Side-chain substitutions in a minibinder against an oomycete DUF4219 protein

The site on this DUF4219 domain-containing protein from Oomycota poses a problem of mixed chemistry. Its mostly helical surface sets aliphatic and aromatic side chains beside amides and charged groups, so a binder has to cover nonpolar surface without stranding polar atoms away from water. The starting binder is a helical miniprotein of 87 residues. All structures here are computed models, and all binding outcomes are predictions drawn from them, not measurements.

Target sequence: MSFNASNYTSWKMRVQSRLEAKGLWRIVTLRERPPHRAPRHIEDEFWQRESQAKAFLLETLDIVISVGMKQYAYEILEYLAQTYESKNWRNLIALREQFISLKYVDGEEMTPHLNRLKLLADKLGRQNRHIDDQEQVCQLLTSLPASWNQF

Starting binder sequence: SPPPSSPKSRFLRNPSLIRFAEAFAELFRDADDDDDDDDERLKRRLERAAREYGVPPRDAELFLAIFRAFDPDSAVDVLRRYLGRPQ

The predicted pose of the binder on its target:
């Protein structure tokens, strides 16, 4: 799946997993830095791996021209984080608030209310914020108004 | 709402509701493994169990909706904790 603004979190997790498998994630996150005073073959190996990381990132990006102007792989990841992570974070906060604040209104059928709750949980799951069945049931019970406590 | 079955007393009647949830989860699990002819039997078992435990029909329908939508073991675990907490 290629990157777009709505899938940043899931894209990043897949990219991280694959680059970790290749030993390249350390380069993209600056955990491994360019060698300072190293033999030439060590320097060449590093820059070959850096180029591989950059090429992999560019292959997963669709049409993001500005990232193609970046020199190094870590700059691409940093740009994407600065551009999309904060917007994605605000969206996740809003979804979480909608989920937590969902209220059942007396007189409506329970099935539509439950469907709204599951839709919000599914949307959060697509953003890699999975809500398990236990938490969903807990929120359903919390969403009930005081009129549901007559027994 | 003169009875002490107001919001606070719902949790104070927890042993009866917890036992209903546990009993219904077992009935639902058995029926869920059998094919489509279980819907009417499940509803009748639900109504019978609700009468035995003194559970109003509205609350029984809530439990049915929960057990249809979520894993029964997960749902029972939450119901035990939610209904068993002192308030």
């Amino acid at each position: 799946m290629s990157f777009n603004a709505s899938n940043y979190t899931s894209w990043k997790m897949r990219v991280q997993s694959r680059l970790e498998a290749k030993g390249l994630w350390r380069i993209v996150t600056l955990r491994e830095r360019p060698p300072h005073r190293a033999p030439r073959h060590i320097e060449d190996e590093f820059w070959q791996r850096e180029s591989q990381a950059k090429a992999f990132l560019l292959e997963t990006l669709d049409i993001v021209i500005s990232v193609g102007m970046k020199q190094y792989a870590y700059e691409i990841l940093e740009y994407l984080a600065q551009t999309y992570e904060s917007k994605n974070w605000r969206n996740l906060i809003a979804l979480r608030e909608q989920f937590i604040s969902l209220k059942y209104v007396d007189g409506e059928e329970m099935t539509p209310h439950l469907n709204r709750l599951k839709l919000l949980a599914d949307k959060l799951g697509r953003q890699n914020r999975h809500i398990d069945d236990q938490e969903q049931v807990c929120q359903l019970l919390t969403s009930l108004p005081a009129s549901w406590n007559q027994f | 709402s003169p009875p002490p079955s107001s919001p606070k007393s719902r949790f104070l009647r927890n042993p009866s509701l917890i036992r209903f949830a546990e009993a219904f989860a077992e009935l639902f699990r058995d029926a869920d493994d059998d094919d489509d002819d279980d819907d009417e039997r499940l509803k009748r078992r639900l109504e019978r169990a609700a009468r035995e435990y003194g559970v109003p029909p509205r609350d029984a329908e809530l439990f049915l909706a929960i057990f249809r939508a979520f894993d029964p073991d997960s749902a029972v675990d939450v119901l035990r904790r939610y209904l068993g907490r002192p308030q």

Each round alters the baseline, the best design so far. Residues belong to the binder unless assigned to the target.

Round 1. Introducing p.Arg58Lys + p.Ala75Arg is predicted to lower binding sharply. In the baseline, Arg58 on helix 3 hydrogen bonds to the backbone of target Ser147 and lies against target Trp148, while Ala75 on helix 4 just grazes target Val137. The variant cannot be placed reliably, so its contacts are unknown. Lysine may be a poor substitute for the flat guanidinium group, or arginine may crowd position 75. The starting design remains the baseline.

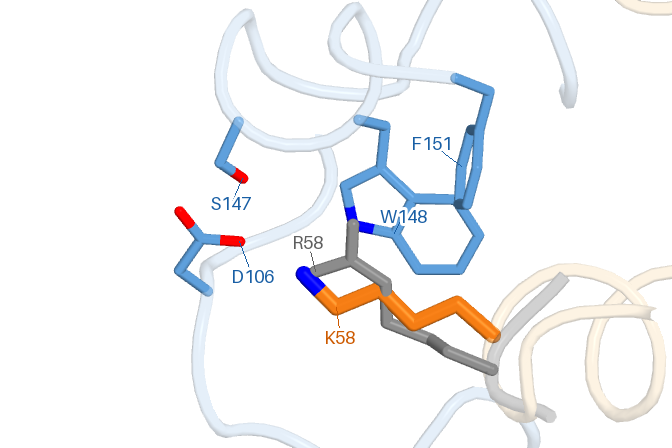
Close-up of p.Arg58Lys, with the old side chain gray, the new one orange, and target Asp106, Ser147, Trp148 and Phe151 blue. In every panel, a dashed line is a polar contact in that particular model; some don't hold up in repeat predictions, and the text doesn't count them.

Round 2. With p.Phe11Tyr + p.Arg58Phe on the binder, predicted affinity falls far below the baseline. Phe11, in a loop, has only a glancing contact with target Asn149, and the variant again yields no dependable complex. Phenylalanine cannot donate the hydrogen bond that Arg58 gives to target Ser147, which makes position 58 the likelier cause, though it is not isolated. Neither substitution is kept.

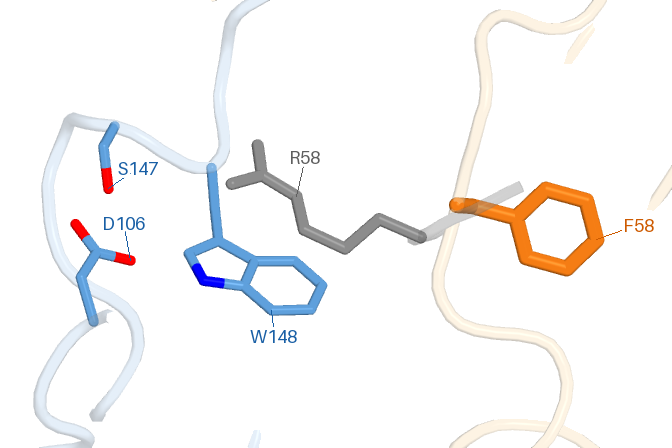
The p.Arg58Phe substitution near target Asp106, Ser147 and Trp148, with the variant laid onto the earlier pose.

Round 3. Modeled binding after p.Leu62Tyr + p.Val78Trp deteriorates greatly. Leu62 on helix 3 sits among target Met110, Leu140 and Trp148, and Val78 on helix 4 meets target Gln134, Val137 and Cys138. The variant's placement is too uncertain to read. Both positions are already closely surrounded, so either large ring may lack room. The baseline stands.

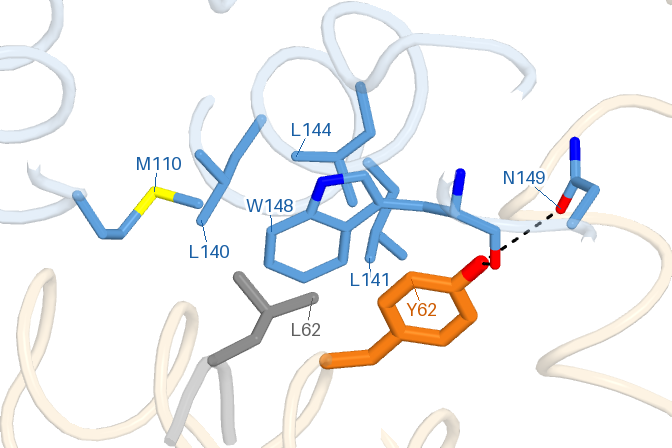
The p.Leu62Tyr substitution among target Met110, Leu140, Leu141, Leu144 and Trp148.

Round 4. Introducing p.Ala65Leu + p.Asp77Thr is expected to raise binding. Ala65 on helix 3 scarcely reaches target Met110 and Leu114, whereas leucine settles against the methionine. On helix 4, Asp77 hydrogen bonds to target Gln134, and threonine replaces that bond with a packing contact. Added nonpolar burial plausibly helps, as might the removal of a charge, but the contributions cannot be separated. Both substitutions enter the baseline.

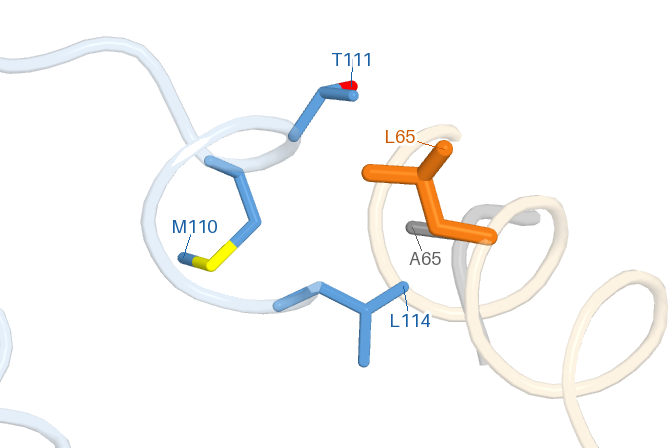
The p.Ala65Leu substitution beside target Met110, Thr111 and Leu114.

Round 5. With p.Asp59Tyr + p.Ser74Ala on the binder, computed affinity increases relative to the baseline. Asp59 on helix 3 rests against target Phe151, an awkward neighbor for a carboxylate. Tyrosine keeps that contact, packs against target Trp148 and hydrogen bonds to its backbone. On helix 4, Ala74 touches target Asp133 and Gln134 just as serine does. Elsewhere, Leu62 picks up target Leu140 and Tyr82 picks up target Cys138. The contacts suggest a better match to the aromatic patch, without excluding a role for alanine. Both are carried forward.

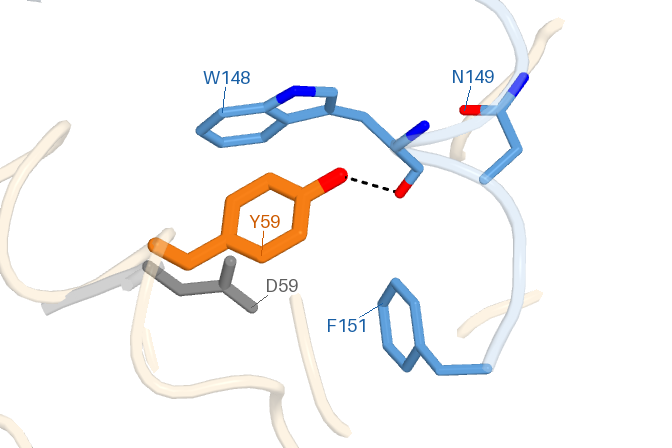
The p.Asp59Tyr substitution beside target Trp148, Asn149 and Phe151.

Round 6. Predicted binding after p.Tyr82His + p.Leu83Tyr improves. Tyr82 on helix 4 contacts target Cys138 and Leu141 and hydrogen bonds to target Thr142, and histidine retains only the leucine contact. Leu83 has no stable partner on the target, but Tyr83 reaches that same leucine. Ala74 loses target Asp133. Covering target Leu141 with neighboring rings may outweigh the losses, although the contacts alone do not make the gain obvious. This variant becomes the baseline.

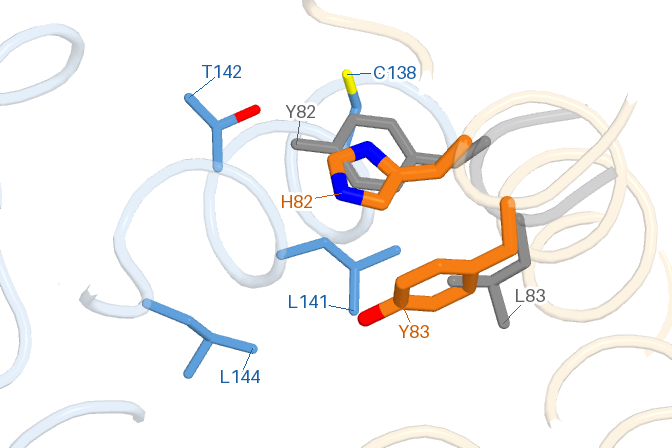
The p.Tyr82His + p.Leu83Tyr substitutions near target Cys138, Leu141, Thr142 and Leu144.

Round 7. Introducing p.Leu12Arg + p.Tyr83Leu is predicted to lower binding. Loop residue Leu12 leans on target Asn149, and arginine holds no lasting contact in its place. Returning position 83 to leucine gives up its contact with target Leu141. The result fits a useful role for Tyr83, but the loop change could also account for it. Both are discarded.

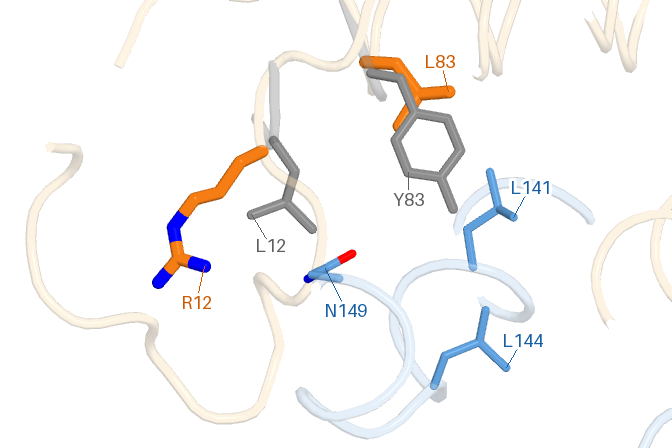
The p.Leu12Arg + p.Tyr83Leu substitutions with target Leu141, Leu144 and Asn149.

Round 8. With p.Arg10Ala + p.Pro56Ser on the binder, modeled affinity decreases. Loop position 10 has no consistent target contact with either side chain. Pro56, also in a loop, lies against target Phe151, and serine exchanges that packing for a hydrogen bond between the two backbones. The bond may not repay the loss of proline's nonpolar surface or rigidity. The baseline is unchanged.

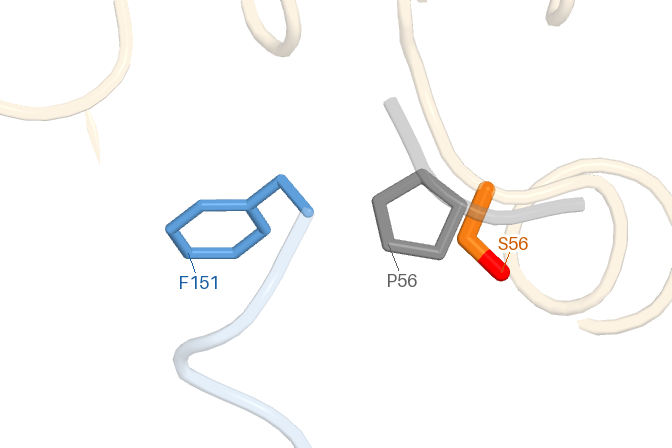
The p.Pro56Ser substitution next to target Phe151.

Round 9. Computed binding after p.Leu17Tyr + p.Tyr83Ala deteriorates severely. Leu17 on helix 1 contacts target Phe151 and Tyr83 contacts target Leu141, and neither replacement engages the target steadily. The disturbance spreads: Asn14, Leu62 and Leu79 lose target Phe151, Leu140 and Leu141, respectively. Arg10, Phe11 and Leu12 gain target Asn149, Leu144 and Leu141, respectively, but this loop packing apparently fails to compensate. The variant is set aside.

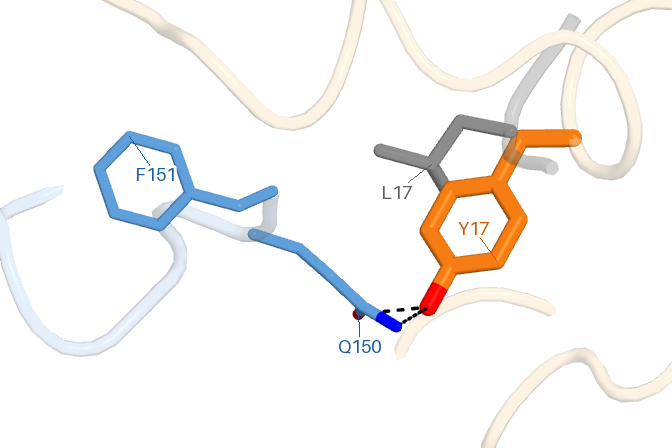
The p.Leu17Tyr substitution near target Gln150 and Phe151.

Round 10. Introducing p.Leu12Pro + p.Tyr59Gln is expected to lower binding. Proline drops the contact of Leu12 with target Asn149. Gln59 preserves the hydrogen bond to the backbone of target Trp148 but lacks tyrosine's packing against target Trp148 and Phe151. Leu62 also loses target Leu140, while Ala74 regains target Asp133. Hydrogen bonding alone seems insufficient at position 59, though the proline clouds that reading. Neither substitution is retained.

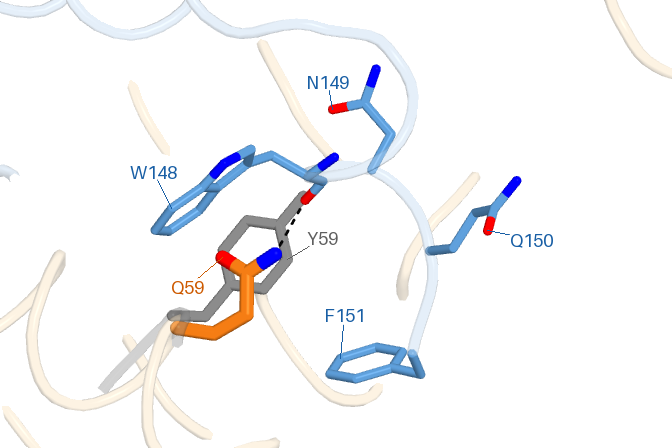
The p.Tyr59Gln substitution with target Trp148, Asn149, Gln150 and Phe151.

Round 11. With p.Ile66Phe + p.Phe70Gln on the binder, predicted affinity drops steeply. Ile66 on helix 3 fits against target Val137 and Leu140, and Phe70 in the following loop spans target Leu114, Asp133, Gln136 and Val137. No trustworthy arrangement emerges for the variant. Extra bulk at 66, a polar amide replacing the ring at 70, or both could disrupt this largely nonpolar packing. The baseline holds.

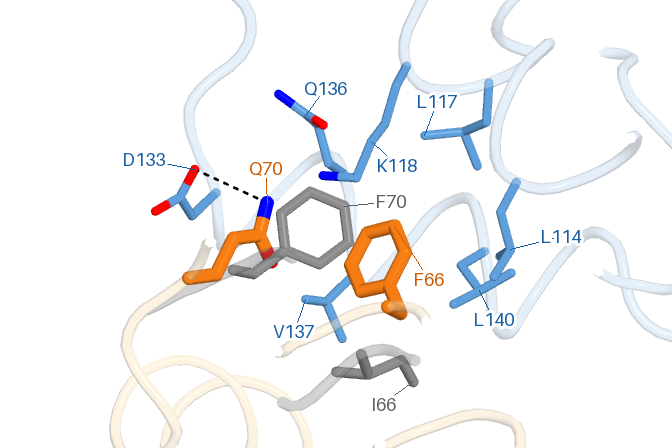
The p.Ile66Phe + p.Phe70Gln substitutions among target Leu114, Asp133, Gln136, Val137 and Leu140.

Round 12. Modeled binding after p.Leu62Gly + p.His82Phe deteriorates. Where Leu62 fills the space between target Met110, Leu140 and Trp148, glycine only brushes the methionine and tryptophan. Phe82 keeps target Leu141 and adds target Cys138. Elsewhere, Arg58 stops packing against target Trp148, and Tyr59 loses its hydrogen bond there while gaining contact with target Ser147. Asn14 leaves target Phe151 to bond with the backbone of target Asn149, and Val55 meets that phenylalanine. A cavity or a less stable helix at position 62 is a reasonable explanation. Both substitutions are dropped.

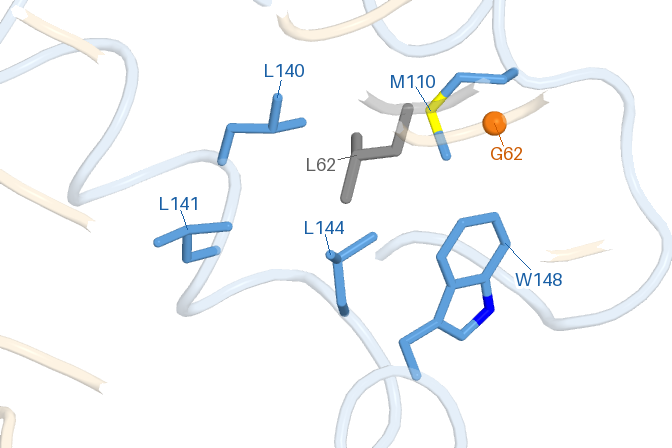
The p.Leu62Gly substitution facing target Met110, Leu140, Leu141, Leu144 and Trp148.

Round 13. Introducing p.Glu61Tyr + p.Phe70Leu is predicted to lower binding by a wide margin. Glu61 on helix 3 hardly meets target Met110, whereas tyrosine lies against it and hydrogen bonds to target Thr111. Leu70 retains target Asp133, Gln136 and Val137 but no longer reaches target Leu114. That reach may matter, or Tyr61 may carry a hidden cost; the contacts do not fully explain so large a decline. The baseline stays.

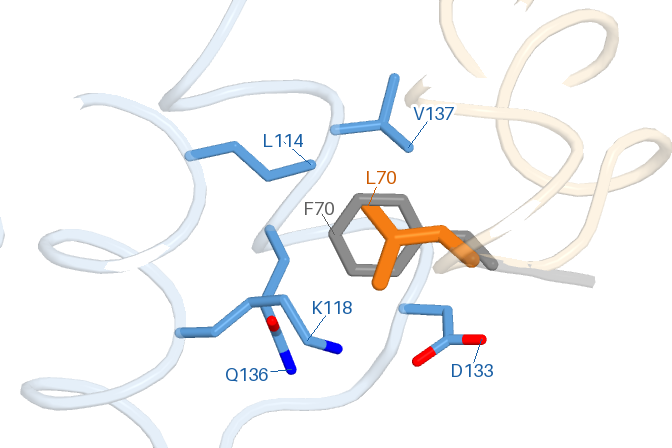
The p.Phe70Leu substitution with target Leu114, Lys118, Asp133, Gln136 and Val137.

Round 14. With p.Pro56Val + p.Tyr83Asp on the binder, computed affinity decreases greatly. Val56 keeps proline's packing against target Phe151 and adds a hydrogen bond between their backbones. Asp83 loses target Leu141, and so does His82. Phe11 gains target Leu141 and Phe151, and Ala74 gains target Asp133. A carboxylate beside hydrophobic surface is the likelier liability, although proline's rigidity may again be missed. Neither substitution is adopted.

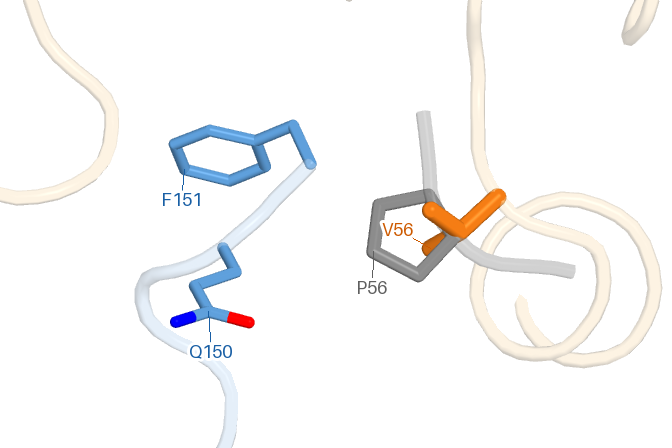
The p.Pro56Val substitution beside target Gln150 and Phe151.

Round 15. Predicted binding after p.Tyr59Ala + p.Phe70Lys deteriorates sharply. Ala59 gives up tyrosine's hold on target Trp148 and Phe151 and merely skims target Leu141. Lys70 finds no stable partner, abandoning the surface around target Leu114 and Val137. The binder also sits differently on the target, suggesting that one or both rings help set its orientation. The baseline is kept.

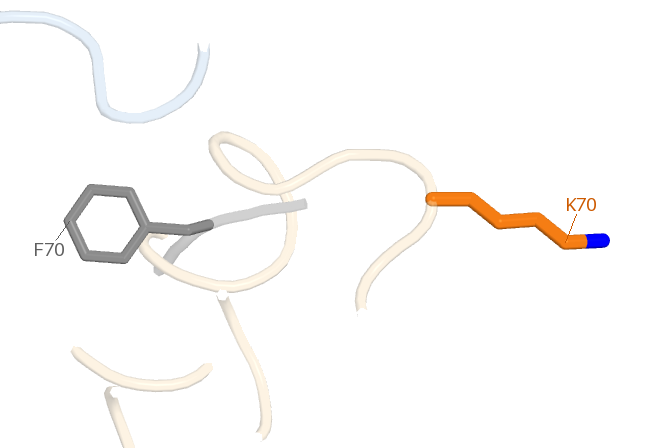
The p.Phe70Lys substitution, with the old binder laid onto the new pose and no target residue close enough to draw.

Round 16. Introducing p.Arg10Lys + p.Arg81Lys is expected to leave binding about the same. Position 10 still has no persistent target contact, and position 81 on helix 4 only grazes target Gln134 before and after. Keeping the positive charge at such peripheral positions probably disturbs little. With no clear gain, the baseline keeps its arginines.

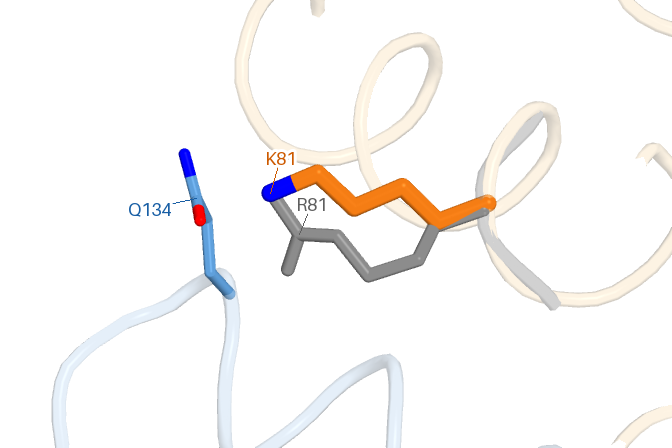
The p.Arg81Lys substitution near target Gln134.

Round 17. With p.Asn14Ala + p.Tyr83Phe on the binder, modeled affinity decreases. Alanine removes the contact between loop residue Asn14 and target Phe151. Phe83, despite its ring, does not maintain tyrosine's contact with target Leu141. Arg58 gains a hydrogen bond to the backbone of target Gln150. The tyrosine hydroxyl may help position its ring, but it shows no bond to the target, and the loss at position 14 could equally be responsible. Both are rejected.

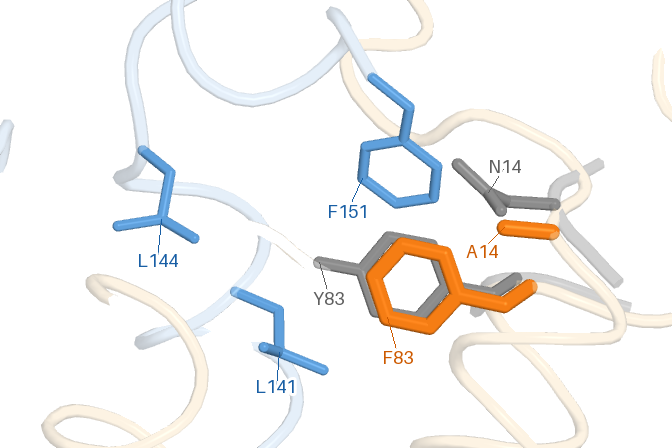
The p.Asn14Ala + p.Tyr83Phe substitutions with target Leu141, Leu144 and Phe151.

Round 18. Computed binding after p.Leu12Arg + p.Tyr59Leu deteriorates. Arg12 keeps only a trace of leucine's contact with target Asn149. Leu59 still touches target Trp148 but loses the hydrogen bond to its backbone and the contact with target Phe151. Ala74 and Thr77 pick up target Asp133 and Gln134, respectively, while Tyr83 slips off target Leu141. Nonpolar bulk seems to do only part of tyrosine's job, though Arg12 may share the blame. The baseline is unchanged.

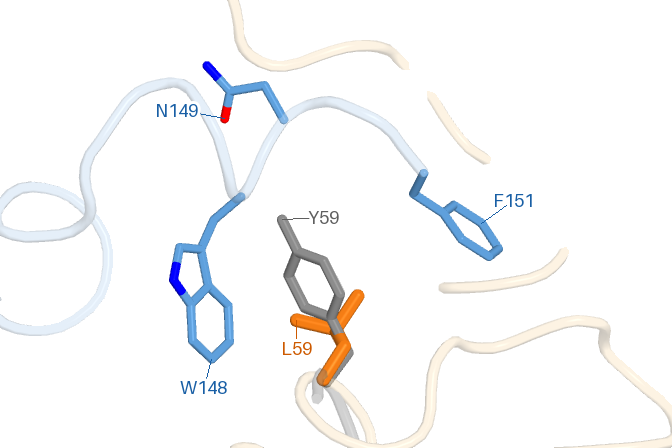
The p.Tyr59Leu substitution beside target Trp148, Asn149 and Phe151.

The best design overall is that of round 6, carrying p.Asp59Tyr + p.Ala65Leu + p.Ser74Ala + p.Asp77Thr + p.Tyr82His + p.Leu83Tyr. It is predicted to bind far better than the starting design, and its interface is modeled with confidence.

Final binder sequence: SPPPSSPKSRFLRNPSLIRFAEAFAELFRDADDDDDDDDERLKRRLERAAREYGVPPRYAELFLLIFRAFDPDAAVTVLRRHYGRPQ

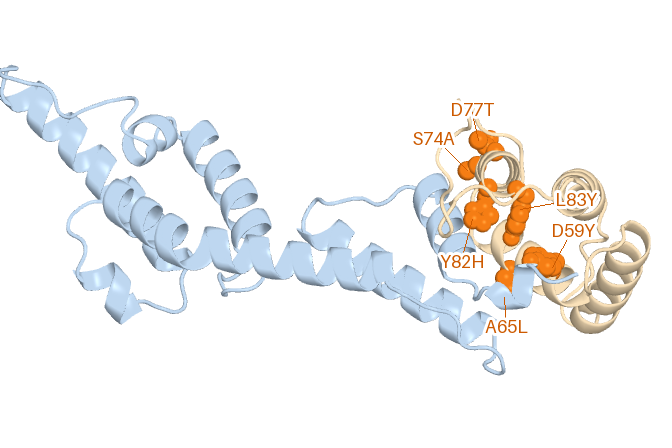
The whole final complex, with the target pale blue, the binder pale orange and side chains that differ from the start as orange spheres.

Because substitutions come in pairs, preferences at single positions remain inferences. At target Trp148 and Phe151, the predictions favor Tyr59, which combines ring packing with a hydrogen bond to the target backbone, alongside Arg58, which bonds to the backbone of target Ser147 and Trp148. Asn14, Leu17 and Pro56 surround target Phe151, and Leu12 covers target Asn149. Along the target helices, the favored side chains are medium-sized aliphatics, Leu62, Leu65, Ile66 and Val78, with Phe70 reaching from target Val137 to target Leu114. The small, uncharged Ala74 and Thr77 are accommodated near target Gln134, while Leu79, His82 and Tyr83 cover target Leu141.

The predictions disfavor variants that put large rings at 62, 66 or 78, remove the side chain at 62, or replace Pro56, Arg58, Tyr59, Phe70 or Tyr83, even where the replacement is a close relative. They favor closely fitted nonpolar coverage, and a new hydrogen bond is no assurance of a gain when packing is lost with it.